# Fitting an antibody to a metal-transporting ATPase

A lone tryptophan sits on a β-strand of this target, among charged and small polar side chains. The target sequence, possibly a single domain, comes from a lead, cadmium, zinc and mercury transporting ATPase of an unclassified Psychrobacter. The binder is an antibody Fv. Every structure and outcome here comes from computer prediction, with no laboratory measurement behind it.

Target sequence: MTETKPIELSIEGMSCASCVGRVEKSLAKVAGVQQATVNLATERAWIKGDAQIQTSDLIEAVKKSGLRGQTGRTRPK

Starting design: VH: QVQLVESGGGVVQPGRSLRLSCAASGFTFSDYDMHWVRQAPGKGLEWVAVIFDGDGAKYYADSVKGRFTISRDNSKNTLYLQMNSLRAEDTAVYYCARQLYDDDSPIIVFDIWGQGTMVTVSS VL: DIQMTQSPSTLSASVGDRVTITCRASQSVRDLLAWYQQKPGKAPKLLIYKASTLQSGVPLRFSGSGSGTEFTLTISSLQPDDFATYYCQQSYITITFGQGTKVEIK

This is the structural model for those sequences.
Amino acid sequence: MTETKPIELSIEGMSCASCVGRVEKSLAKVAGVQQATVNLATERAWIKGDAQIQTSDLIEAVKKSGLRGQTGRTRPK
Amino acid sequence: QVQLVESGGGVVQPGRSLRLSCAASGFTFSDYDMHWVRQAPGKGLEWVAVIFDGDGAKYYADSVKGRFTISRDNSKNTLYLQMNSLRAEDTAVYYCARQLYDDDSPIIVFDIWGQGTMVTVSS
Amino acid sequence: DIQMTQSPSTLSASVGDRVTITCRASQSVRDLLAWYQQKPGKAPKLLIYKASTLQSGVPLRFSGSGSGTEFTLTISSLQPDDFATYYCQQSYITITFGQGTKVEIK
Repeated sequence: MTETKPIELSIEGMSCASCVGRVEKSLAKVAGVQQATVNLATERAWIKGDAQIQTSDLIEAVKKSGLRGQTGRTRPK
Repeated sequence: QVQLVESGGGVVQPGRSLRLSCAASGFTFSDYDMHWVRQAPGKGLEWVAVIFDGDGAKYYADSVKGRFTISRDNSKNTLYLQMNSLRAEDTAVYYCARQLYDDDSPIIVFDIWGQGTMVTVSS
Repeated sequence: DIQMTQSPSTLSASVGDRVTITCRASQSVRDLLAWYQQKPGKAPKLLIYKASTLQSGVPLRFSGSGSGTEFTLTISSLQPDDFATYYCQQSYITITFGQGTKVEIK
């Protein structure tokens, strides 16, 4: 039984593997986040956790990593 | 009857251009991220490009950046690959591939592939 | 990029044999690994994703295991339909494939 659906963000300006680690770490610190995974080739973050996660907090976390985040869509189940 | 059918391959000289098409049927094309994957004769698989369903963002393997352009027309259920400045090392079978949807994992894998179209770049 | 190295490159086996193919990643790919089967002149077919999840319609004699940097594909009892080339593919940092393992008739 799944409580929340994953959230996807597009992340502009990722150019290296070390950027992936920083963004994942920053996203993991956001309240309610249980898992964050970033793919460099597709410049997309996949986030799962609490229903209380605010997308604005995720975007701010990406911005604090020096990059620009934009909401992607939550895929239908 | 989920299906992908590529077309547009052929024999061309180095420096020339080709445009590949991939016709999709049996699923809601606009809901899927779509990819090109190629395979040189007798060799393994190489990911080439992706186009996202949402914002239409495009990403490319380093080997093709600046020369290839992926695009889609959702009204025609068609994926495209514009290949410019072709080189001998671009010789391959080109597959279009649908990304599998899985809301429990961030994995990127390809559950539906076309039959492929052959591109030969030779003098 | 993450390099994916398969071993062996070629494997000779008989019908009924247990076959094991390995895939090693140059750095951790967590469980974001898939296996494909490809026959000559055909497109690849997805067998396994998330390291061990069997794709719908794939025979139960196929199984996958591993995480991090080391993964295996096992065919418990090789059938005539299983002579093919097998590829692993990771999608954690980038998208890269192993070089392939060809399974041939002994």

HC and LC mark the binder's heavy and light chains, each numbered sequentially. Each variant is built on, and compared with, the current lead, which is initially the starting design.

## Variant 1

What does HC Y59K, in CDR-H2, do?

Prediction: The modelled interaction gets stronger. Tyrosine lies against target T42 and E43. Lysine keeps that contact and adds a salt bridge to E43, so complementary charge probably explains the gain. This variant becomes the current lead.

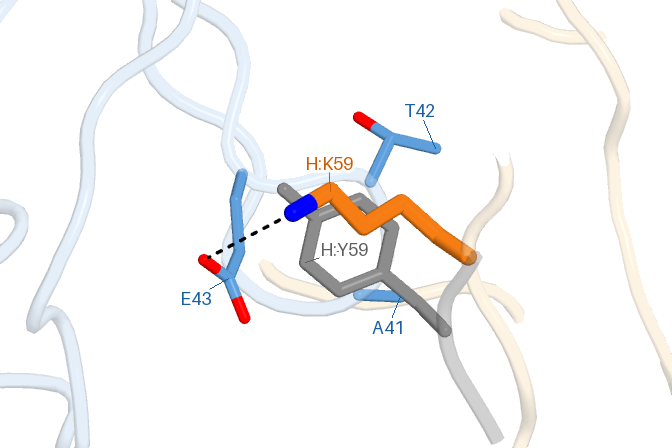
HC Y59K beside target A41, T42 and E43, with the old side chain gray, the new one orange and target residues blue. Here and below, any dashes link polar atoms that lie close in one sampled model; the description keeps to bonds found in a majority of the models.

## Variant 2

How does HC G54P, also in CDR-H2, fare?

Prediction: Predicted binding is essentially unchanged. Glycine only grazes target R73, while proline rests against it. However, HC D53 loses its salt bridge to that arginine, and gains and losses may cancel. The current lead keeps glycine.

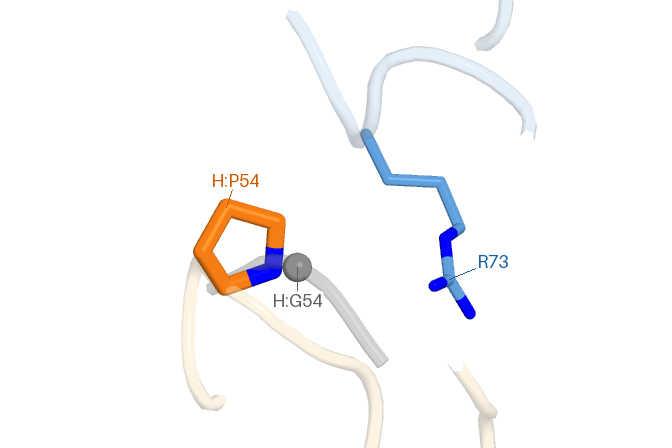
HC G54P near target R73.

## Variant 3

What follows from HC S105D, in CDR-H3?

Prediction: It is disfavored by the calculation and is dropped. Both serine and aspartate merely brush target W46, so the added charge finds no partner. It may instead unsettle a loop already rich in aspartates: HC D103 loses its backbone hydrogen bond to target K48.

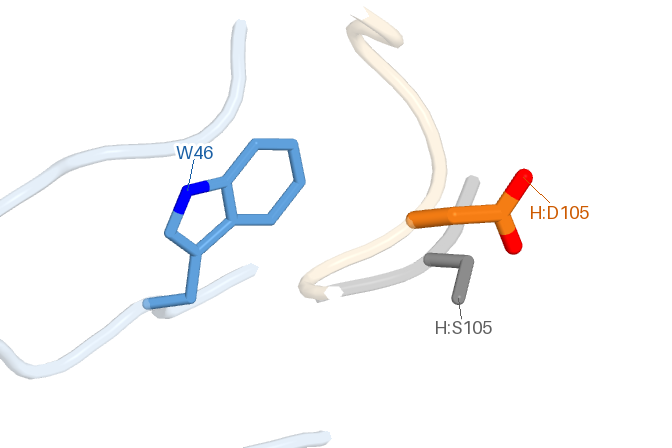
HC S105D near target W46.

## Variant 4

What happens when HC D53F and HC G54D are combined in CDR-H2?

Prediction: Predicted binding is improved. Phenylalanine gives up aspartate's salt bridge to target R73 but lies against R73, R75 and P76. Arginine can suit an aromatic partner, offering both a hydrocarbon stem and a flat, charged end.

The new HC D54 forms a salt bridge to target R44 and contacts G72 and R73, which glycine hardly reaches. Neither substitution is tested alone, so the credit is shared. Both enter the current lead.

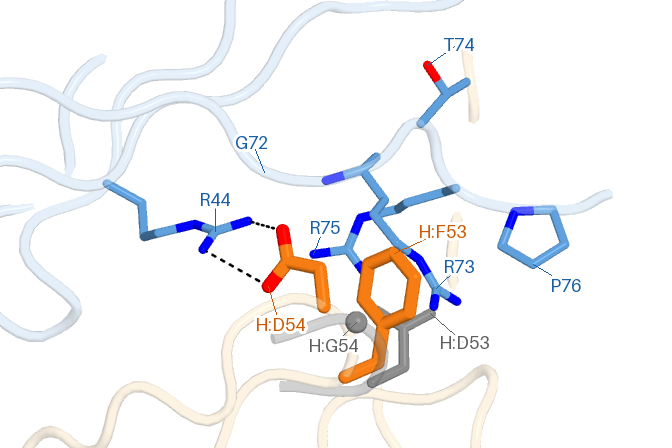
HC D53F and HC G54D with target R44 and the stretch from G72 to P76.

## Variant 5

What is the effect of HC F52W, in CDR-H2?

Prediction: The modelled interaction gets weaker. Tryptophan touches target T42 and R44, just as phenylalanine does. Yet HC D54 and D55 lose their salt bridges to R44, and HC D55 its hydrogen bond to target S10. The larger ring may displace these polar neighbours. Phenylalanine stays.

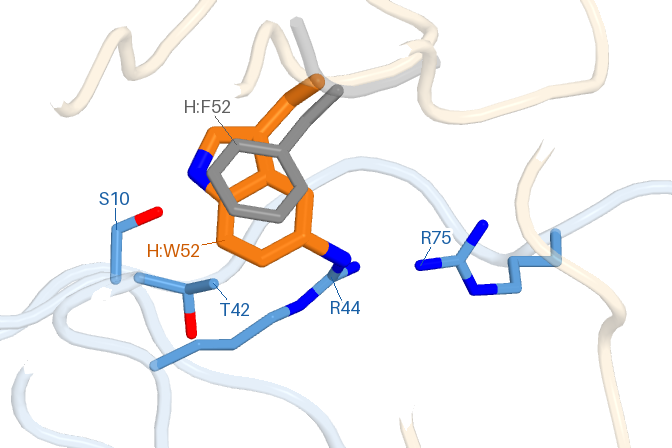
HC F52W among target S10, T42, R44 and R75.

## Variant 6

How does the design respond to HC P106F, in CDR-H3?

Prediction: Predicted binding is sharply reduced, and proline is retained. Both residues sit against target T37 and W46, but contacts vanish elsewhere: HC D103 with target P6, HC D54 with G72, and HC D55 with S10. This suggests that proline, whose ring restricts the backbone, helps set how the antibody sits.

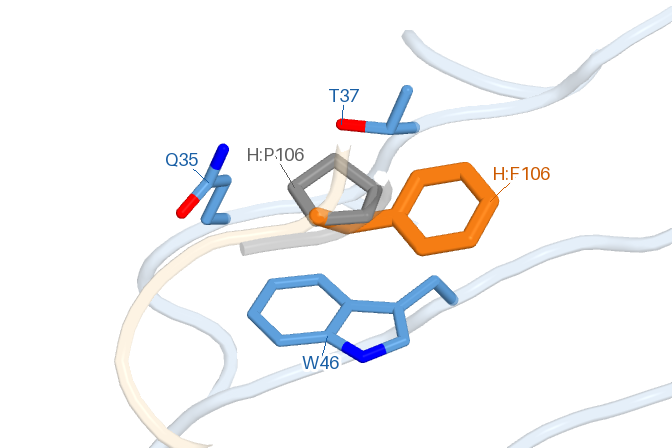
HC P106F beside target Q35, T37 and W46.

## Variant 7

What comes of pairing HC D54E, in CDR-H2, with LC T94H, in CDR-L3?

Prediction: The pair is computed to be unfavorable. Glutamate preserves the salt bridge to target R44 but loses contact with G72 and approaches the like-charged E8. Histidine touches target L40, while the backbone hydrogen bond that threonine makes with N39 disappears. Either substitution could be responsible, and neither is kept.

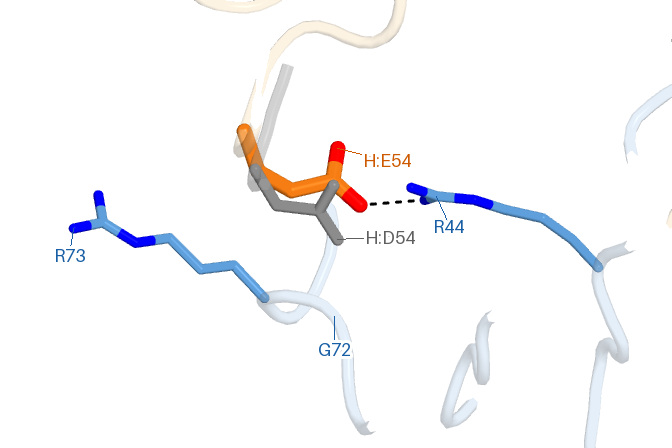
HC D54E with target R44, G72 and R73.

## Variant 8

What does HC P106L do in CDR-H3?

Prediction: The modelled interaction gets much weaker. Leucine holds on to target W46 but loses proline's contact with T37. As with phenylalanine, the HC contacts with target P6, S10 and G72 go too. A hydrophobic side chain alone seems insufficient here, and the current lead stands.

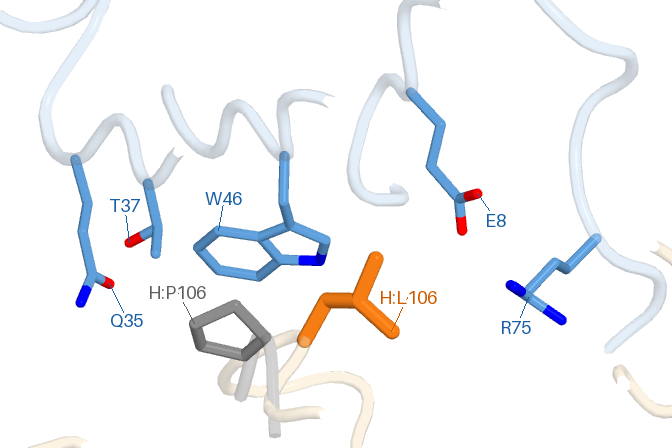
HC P106L with target E8, Q35, T37, W46 and R75.

## Variant 9

Where does HC D54S, in CDR-H2, leave the design?

Prediction: Predicted binding stays about the same. Serine replaces the salt bridge to target R44 with a hydrogen bond, keeps the G72 contact and forms a backbone hydrogen bond with R73. A negative charge therefore appears optional if a short polar group can engage R44. Aspartate remains in the current lead.

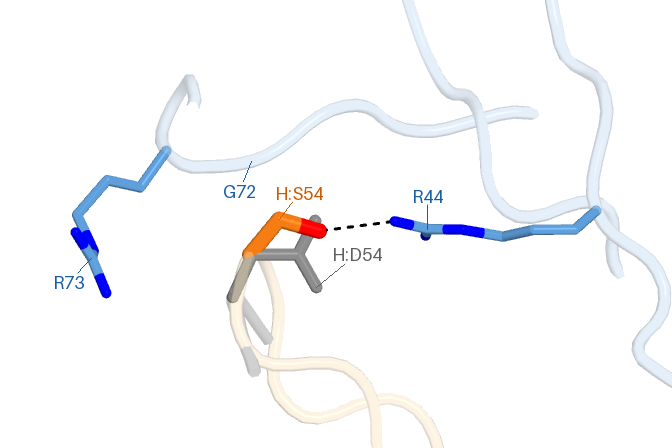
HC D54S with target R44, G72 and R73.

## Variant 10

How do HC S105T and HC P106F fare together in CDR-H3?

Prediction: The calculation strongly disfavors them. Threonine, like serine, only skims target W46. Phenylalanine keeps proline's contacts with target T37 and W46, but HC D55 loses its bonds to S10 and R44. HC P106F alone is already very costly, so it probably drives this result. Both substitutions are discarded.

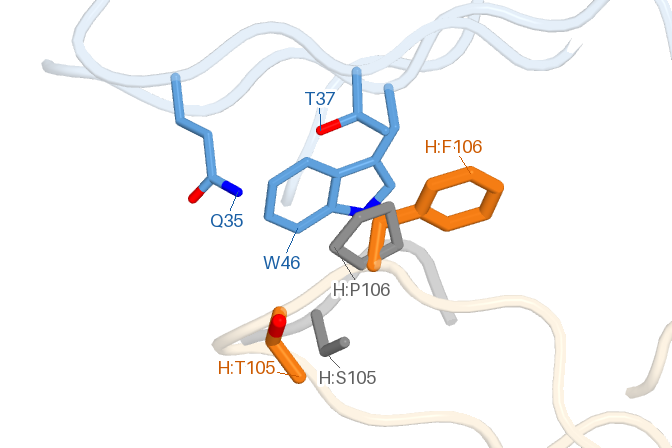
HC S105T and HC P106F near target Q35, T37 and W46.

## Variant 11

What results from HC F52V, in CDR-H2?

Prediction: Predicted binding is reduced. Valine still reaches target R44 but, unlike phenylalanine, misses T42, and HC D55 loses its salt bridge to R44. With both a larger and a smaller residue disfavored, phenylalanine seems well sized for this spot, and it stays.

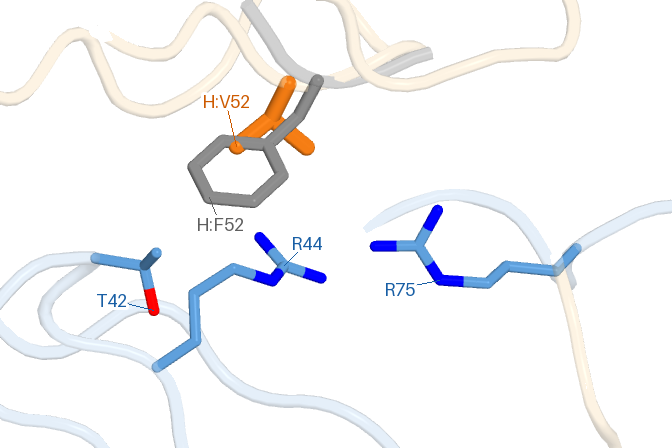
HC F52V with target T42, R44 and R75.

## Variant 12

What is the outcome of HC P106V, in CDR-H3?

Prediction: It is computed to be highly unfavorable and is set aside. Valine keeps the contact with target W46 and loses T37, and the HC contacts with P6, S10 and G72 again disappear. Since valine is close to proline in size, the likelier common cause at this position is the loss of proline's ring, rather than added bulk.

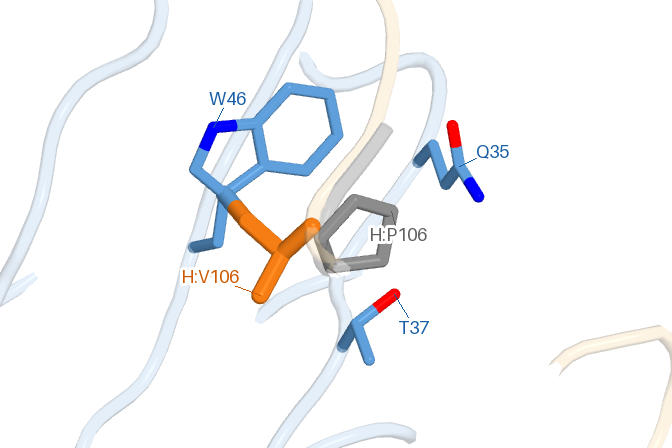
HC P106V beside target Q35, T37 and W46.

## Variant 13

What does LC I95V, in CDR-L3, bring?

Prediction: The modelled interaction becomes far weaker. Isoleucine lightly touches target N39, A41 and T42, whereas valine grazes only A41. HC I108 also loses contact with N39. These small changes do not readily explain so large an effect, though isoleucine may support the surrounding loops. It is retained.

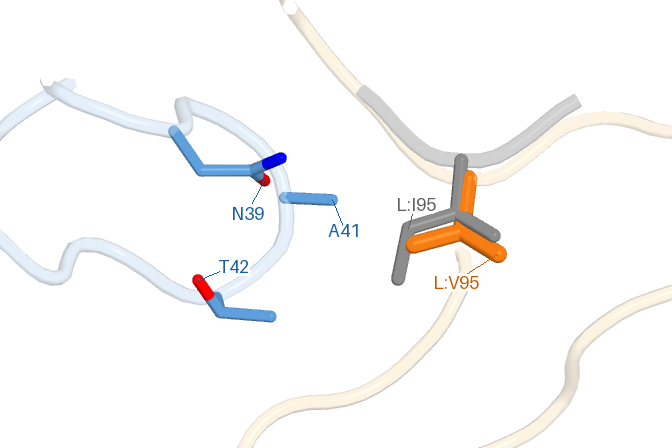
LC I95V near target N39, A41 and T42.

## Variant 14

How does LC I93P, also in CDR-L3, perform?

Prediction: It is favored by the calculation. Proline keeps isoleucine's backbone hydrogen bond with target L40. The difference appears next door, where LC Y92 now rests against V20 and E24 on the target helix and hydrogen-bonds to E24. Proline may hold the loop in a shape that presents this tyrosine well. The substitution joins the current lead.

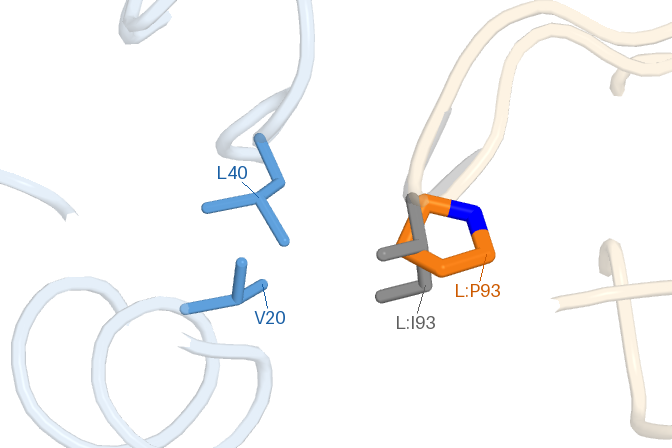
LC I93P with target V20 and L40.

## Variant 15

What changes with HC D31Y, in CDR-H1?

Prediction: Predicted binding is effectively unchanged. Tyrosine trades aspartate's salt bridge to target R73 for a backbone hydrogen bond to R75, and both residues touch P76. HC K59 also gains a salt bridge to target E12. The exchange appears even, and aspartate stays.

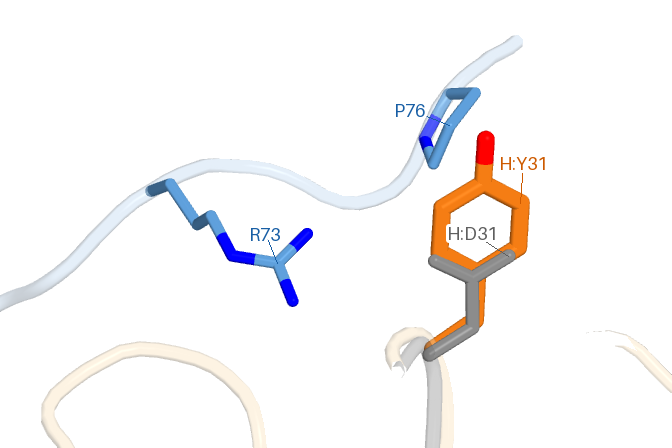
HC D31Y beside target R73 and P76.

## The final design

The best design overall is variant 14, carrying HC D53F, HC G54D, HC Y59K and LC I93P. Its predicted binding is much improved over the start, and its interface is modelled with confidence.

Final design: VH: QVQLVESGGGVVQPGRSLRLSCAASGFTFSDYDMHWVRQAPGKGLEWVAVIFFDDGAKKYADSVKGRFTISRDNSKNTLYLQMNSLRAEDTAVYYCARQLYDDDSPIIVFDIWGQGTMVTVSS VL: DIQMTQSPSTLSASVGDRVTITCRASQSVRDLLAWYQQKPGKAPKLLIYKASTLQSGVPLRFSGSGSGTEFTLTISSLQPDDFATYYCQQSYPTITFGQGTKVEIK

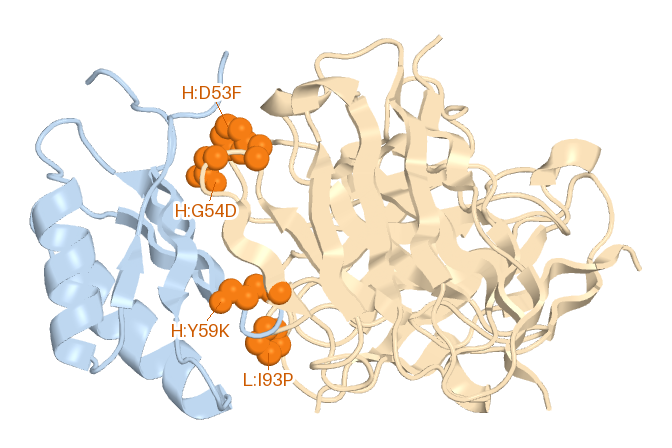
The final complex, with the target pale blue, the binder pale orange and side chains that differ from the start shown as orange spheres.

## What this target wants

The predictions favor a CDR-H2 that combines aromatic and polar contacts. That means phenylalanine at HC 52 against target T42 and R44, lysine at HC 59 for target E43, and HC D55 bonding to target S10 and R44. Phenylalanine at HC 53, along target R73 to R75, is favored together with a short polar residue at HC 54, where aspartate and serine do about equally well.

They also favor proline at HC 106 against target T37 and W46, isoleucine at LC 95, and proline at LC 93, beside the LC Y92 that meets the target helix.

The calculations advise against replacing HC P106 with another hydrophobic residue, shortening LC I95, resizing HC F52, adding an acid at HC 105, or combining HC D54E with LC T94H. A substitution can keep its own contacts and still be disfavored, so check what happens to the rest of the interface.